Researcher: What surface does this minibinder cover? The target is a putative PTS IIA-like nitrogen-regulatory protein, PtsN, from Bacillota.

Target sequence: MESKSLITEDNILIDFNVSSKEEAIDKLAELLVESGAVLDKPGFLKDIYERESRGFTYAGDYLAIPHGWSKHVVRTAVAVLKTKDPIIWDEKGNLVKLIIMFVIPQGNEIEQGLEKIGQLFSSLGDVEAVKRLLNADTKKEIARLICSYANVKSKF

Starting binder: NKAKIAALKQQISDAADAGIRAVEQIKKDLGGSDEGIAEIQQVKDDTSAMFVKLYNQILEVQRNQ

Modeller: The binder's two helices lie against the target helix carrying L114, I117, G118 and F121. The second also spans the target's neighbouring loop around F56 and A59 and the strand bearing H67 and W69. Charged target residues, including R54 and D126, line the edges. All structures and outcomes here are computed, with each design judged at its predicted interface, and nothing is measured.

Researcher: The binder's V52, on its second helix, touches the target's F56 and F121. What's V52F likely to do to binding?

Modeller: Likely enhance it greatly. F52 keeps the target's F121 and trades F56 for T57, Y58, A59 and H67. The ring probably fills space between loop, strand and helix that valine cannot reach. This variant becomes the current lead.

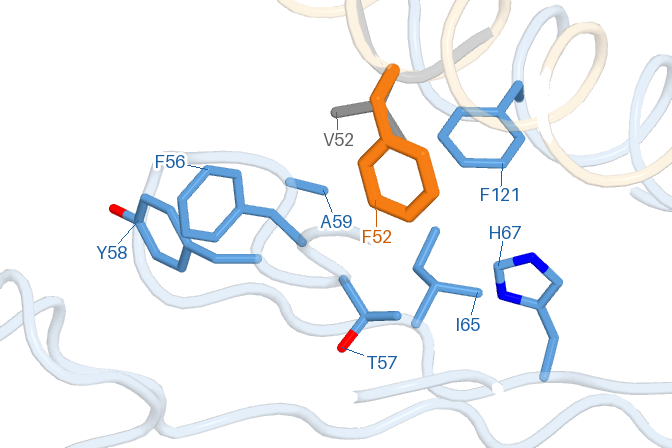
V52F with the target's F56, T57, Y58, A59, H67 and F121, showing the old side chain in gray, the new one in orange and target residues in blue. Throughout, dashed lines are the polar contacts of just the one model drawn; the description keeps to bonds found in a majority of the models.

Researcher: On the binder's first helix, I20 rests against the target's E111, L114 and E115. Is binding lower or higher after I20H?

Modeller: Much lower, by prediction. H20 retains only the target's E111. A flat, polar ring may fit poorly where a branched aliphatic side chain lay along the target helix. We keep I20.

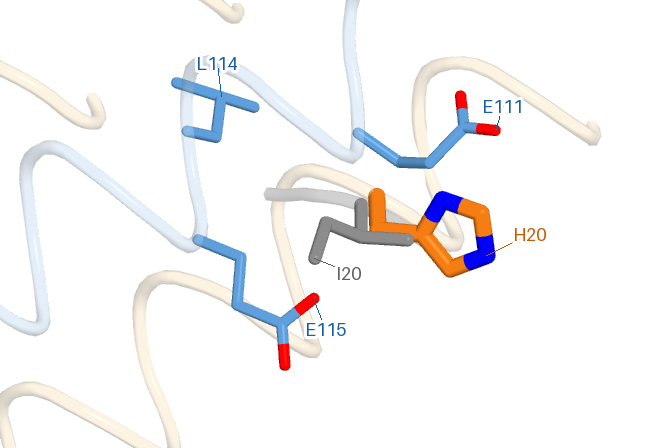
I20H beside the target's E111, L114 and E115.

Researcher: The binder's I12, also on the first helix, meets the target's G118, F121 and S122. If I12R were made, would binding suffer?

Modeller: Yes, predicted binding would suffer badly. The binder shifts, R12 only grazes the target's K155 and F156, and the binder's K9 loses the target's S122 and D126. A long, charged side chain probably cannot fit this close against the helix. The lead is unchanged.

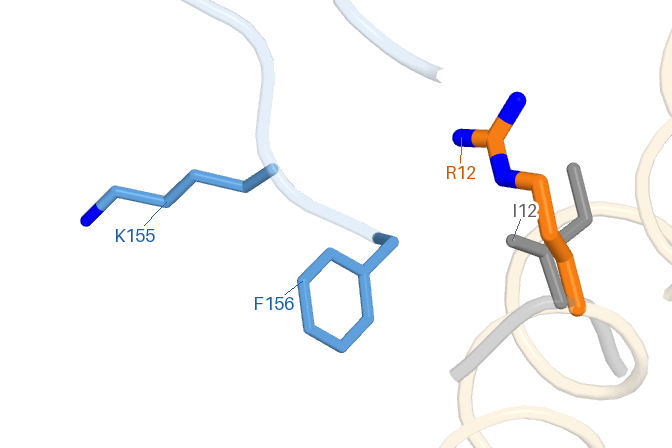
I12R with the target's K155 and F156, the old binder overlaid on the new pose.

Researcher: F51, on the binder's second helix, lies over the target's I117, G118 and F121. If we introduced F51Y, should we expect the binder to improve?

Modeller: Yes, improvement is expected. Y51 preserves those contacts and adds a hydrogen bond to the backbone of the target's L114. The ring still suits the flat patch at the glycine, and the hydroxyl's polar partner probably accounts for the gain. The current lead now carries V52F/F51Y.

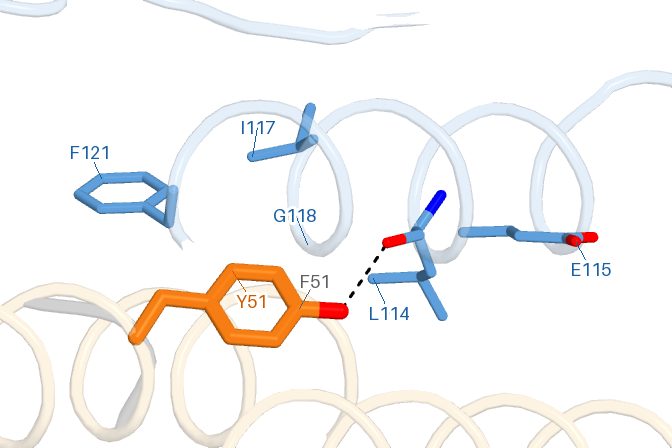
F51Y with the target's L114, I117, G118 and F121.

Researcher: The binder's K44, on the second helix, contacts the target's W69 and I110. What's K44P likely to do to binding?

Modeller: Likely diminish it. P44 touches only the target's W69, and the binder's first helix loses some contacts too. Proline has little reach and lacks the backbone NH that a helix needs, so it may distort this stretch. It is not carried forward.

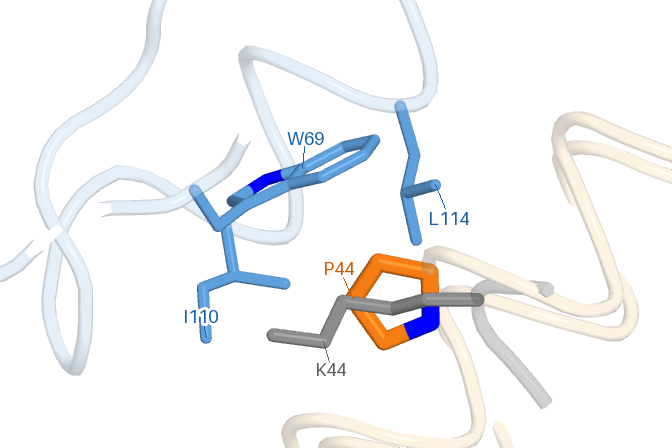
K44P near the target's W69, I110 and L114.

Researcher: K9, early in the binder's first helix, touches the target's S122 and forms a salt bridge with its D126. Is binding lower or higher after K9H?

Modeller: The prediction is far lower. H9 makes a hydrogen bond to the target's S122, but the salt bridge goes, as does the contact between the binder's I12 and the target's F121. Histidine is shorter and mostly neutral, which may suit this acidic edge poorly. K9 stays.

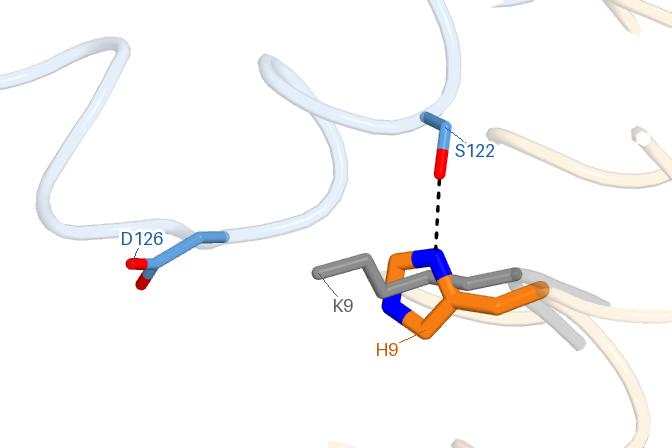
K9H with the target's S122 and D126.

Researcher: Take that same lysine, with its contacts to the target's S122 and D126. If K9R were made, would binding suffer?

Modeller: No, it is predicted to hold steady. R9 hydrogen-bonds to the backbone of the target's S122 and touches G125. It also lacks the salt bridge, so that loss alone is unlikely to explain histidine's result. A long, positive side chain may be what counts. The lead retains lysine.

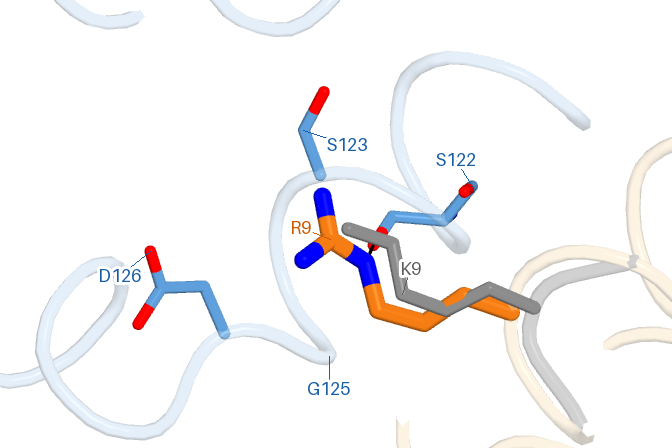
K9R beside the target's S122, G125 and D126.

Researcher: The binder's F52 sits among the target's T57, Y58, A59, H67 and F121. With F52D, should we expect the binder to improve?

Modeller: No, expect a steep decline. The prediction cannot place the binder reliably, so there are no new contacts to interpret. Aspartate removes the ring and would put a charge in a largely nonpolar hollow, probably at a high cost in lost hydration. F52 remains.

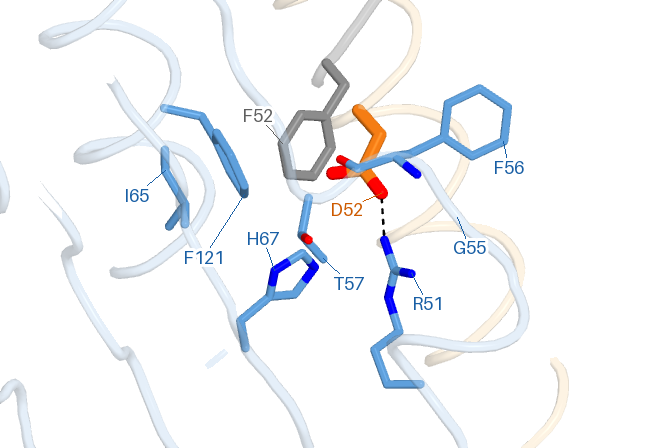
F52D with the target's F56, T57, I65, H67 and F121.

Researcher: Back at the binder's K44, against the target's W69 and I110, what's K44F likely to do to binding?

Modeller: Likely strengthen it. F44 keeps both partners and adds the target's H67, G68, I104, L114 and I117, while the binder's I37 and I40 also come against W69. The ring appears to fill a hydrophobic pocket between strands and helix that lysine only skirted. The current lead becomes V52F/F51Y/K44F.

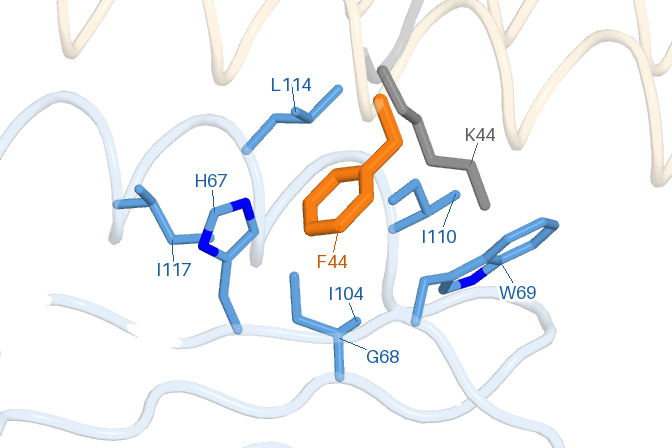
K44F among the target's H67, G68, W69, I104, I110, L114 and I117.

Researcher: Q41, a turn earlier on that binder helix, touches the target's R54 and W69. Is binding lower or higher after Q41N?

Modeller: Neither; it is computed to be essentially the same. The shorter amide keeps the target's W69 and lets go of R54, suggesting that this peripheral contact contributes little. We stay with Q41.

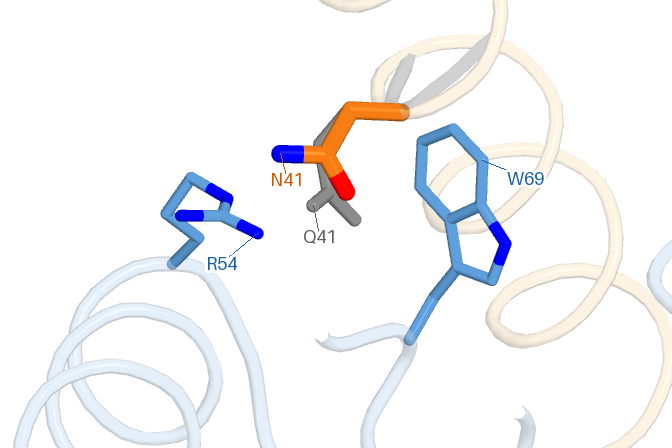
Q41N with the target's R54 and W69.

Researcher: D17, on the binder's first helix, lies near the target's E115, another negative charge. If D17K were made, would binding suffer?

Modeller: No, the prediction shows no real change. The like-charge pairing disappears, but K17 finds no lasting partner on the target. Water probably screens these charges, leaving little repulsion to relieve. The lead keeps D17.

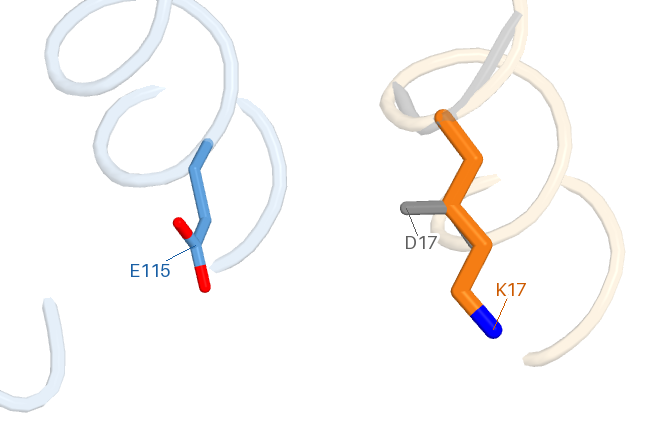
D17K and the target's E115.

Researcher: The binder's Y51 covers the target's I117, G118 and F121 and hydrogen-bonds to the L114 backbone. If we introduced Y51K, should we expect an improvement?

Modeller: No, expect a large drop, with no dependable binding arrangement in the model. Lysine can donate hydrogen bonds, but it presumably cannot replace a broad ring on this nonpolar patch, and its charge would be hard to bury. Y51 is retained.

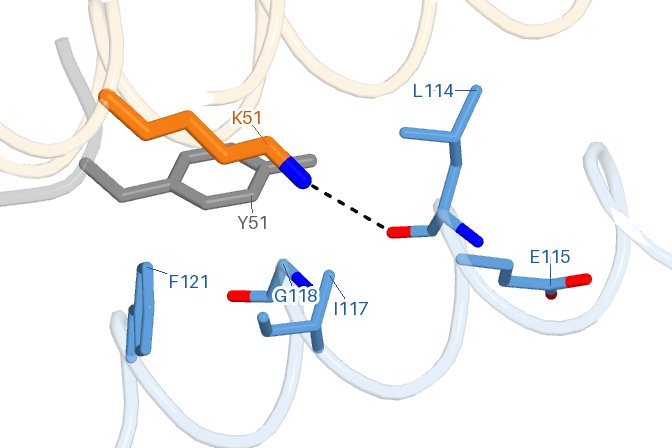
Y51K with the target's L114, I117, G118 and F121.

Researcher: For the same tyrosine, over that same stretch of target helix, what's Y51R likely to do to binding?

Modeller: Likely weaken it severely. Again the binder's placement is uncertain. Arginine has a flat end, but it is charged too. Taken with phenylalanine, tyrosine and lysine, this suggests the site needs an uncharged aromatic ring. The current lead stands.

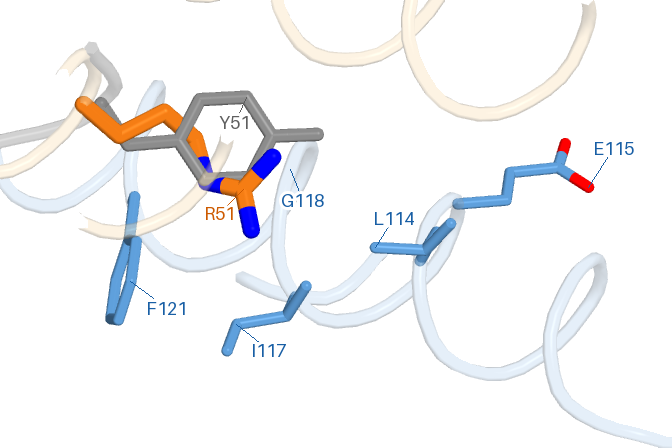
Y51R with the target's L114, I117, G118 and F121.

Researcher: I37, near the start of the binder's second helix, leans on the target's W69. Is binding lower or higher after I37T?

Modeller: Neither, according to the prediction. T37 still touches the target's W69. Threonine is branched like isoleucine, and this outlying contact seems to tolerate a smaller, more polar group. The mutation is not adopted.

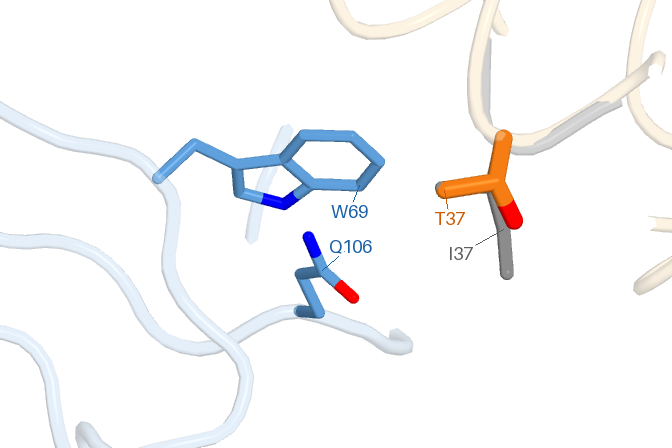
I37T near the target's W69 and Q106.

Researcher: Farther along that helix, the binder's Y55 contacts the target's A59, F121, L124 and G125. If Y55W were made, would binding suffer?

Modeller: Yes, it is predicted to suffer. W55 gives up the target's G125 but reaches G60, L63 and V130 and hydrogen-bonds to the backbone of F121 and L124. Meanwhile, the binder's K9 loses its salt bridge to the target's D126. The bulkier ring may disturb the fit nearby, though the contacts don't clearly explain the decline. We keep Y55.

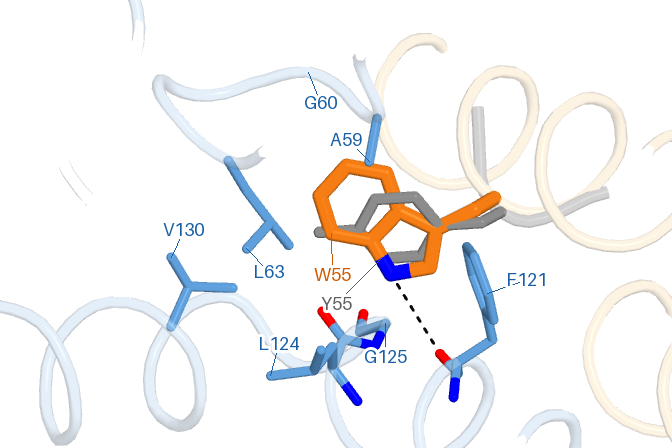
Y55W with the target's A59, G60, L63, F121, L124, G125 and V130.

Researcher: In the current lead, the binder's I20 touches the target's E111 and L114. Should we expect I20V to improve the binder?

Modeller: No, expect no meaningful change. V20 touches the target's E111 and E115. Like histidine it gives up L114, so histidine's penalty more plausibly comes from its shape or polarity than from that lost contact. Either branched aliphatic residue seems adequate, and I20 stays.

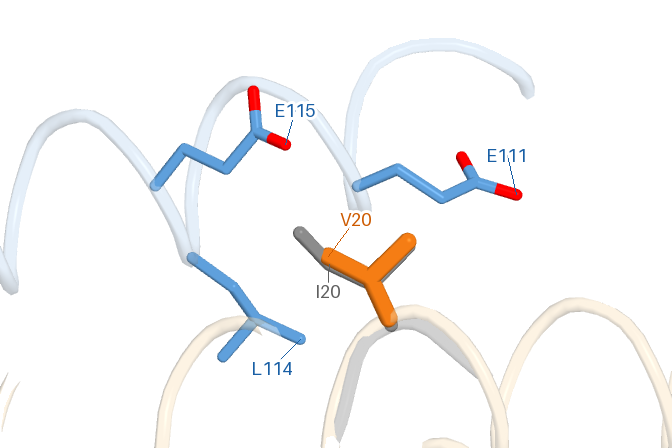
I20V beside the target's E111, L114 and E115.

Researcher: Return to the binder's I12, against the target's G118, F121 and S122. What's I12P likely to do to binding?

Modeller: Likely reduce it sharply. P12 touches the same target residues, so its own contacts don't account for that. The binder's K9 changes its hold on the target's S122 and loses the D126 salt bridge, which fits the idea that proline distorts the first helix. The lead keeps isoleucine.

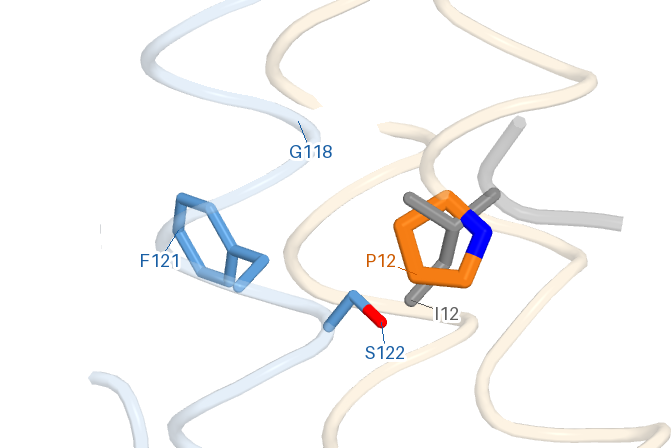
I12P with the target's G118, F121 and S122.

Researcher: E24, on the binder's first helix, sits close to the target's like-charged E111. Is binding lower or higher after E24R?

Modeller: Neither; predicted binding is about the same. R24 lies against the target's E111 and forms a salt bridge with it. An exposed ion pair may gain little over leaving both charges in water. The mutation is left out.

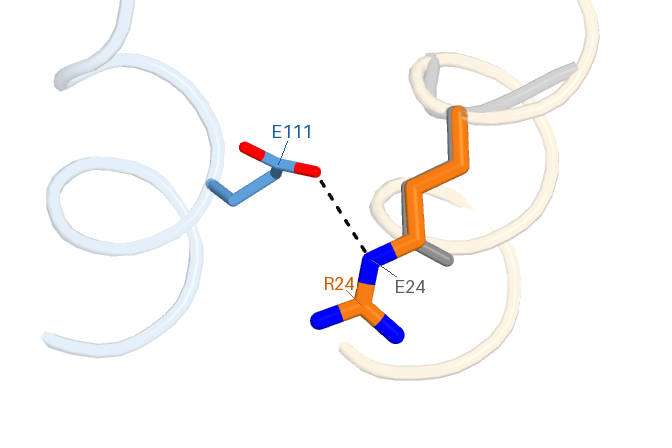
E24R and the target's E111.

Researcher: Which design comes out best overall?

Modeller: The one carrying K44F/F51Y/V52F. It is predicted to bind far better than the starting design, and its interface is modelled with confidence.

Final binder: NKAKIAALKQQISDAADAGIRAVEQIKKDLGGSDEGIAEIQQVFDDTSAMYFKLYNQILEVQRNQ

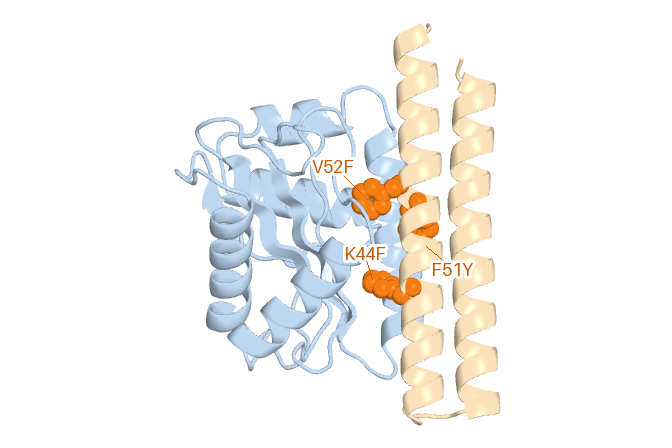
The whole final complex, with the target in pale blue, the binder in pale orange and the side chains that differ from the start as orange spheres.

Researcher: What does this target want from a binder?

Modeller: The predictions favor a cluster of aromatic rings on the binder's second helix. Phenylalanine at 44 fills the pocket between the target's W69 and L114, and phenylalanine at 52 fits among its A59, H67 and F121. Tyrosine at 51 covers the target's G118 and hydrogen-bonds to its L114 backbone. At 55, tyrosine is preferred to the larger tryptophan.

On the binder's first helix, they favor isoleucine at 12, isoleucine or valine at 20, and lysine or arginine at 9. The mutations at binder positions 17, 24, 37 and 41 make little predicted difference, even those that remove a like-charge pairing. They argue against charged side chains at binder positions 12, 51 and 52, histidine at 9 or 20, and proline within either helix.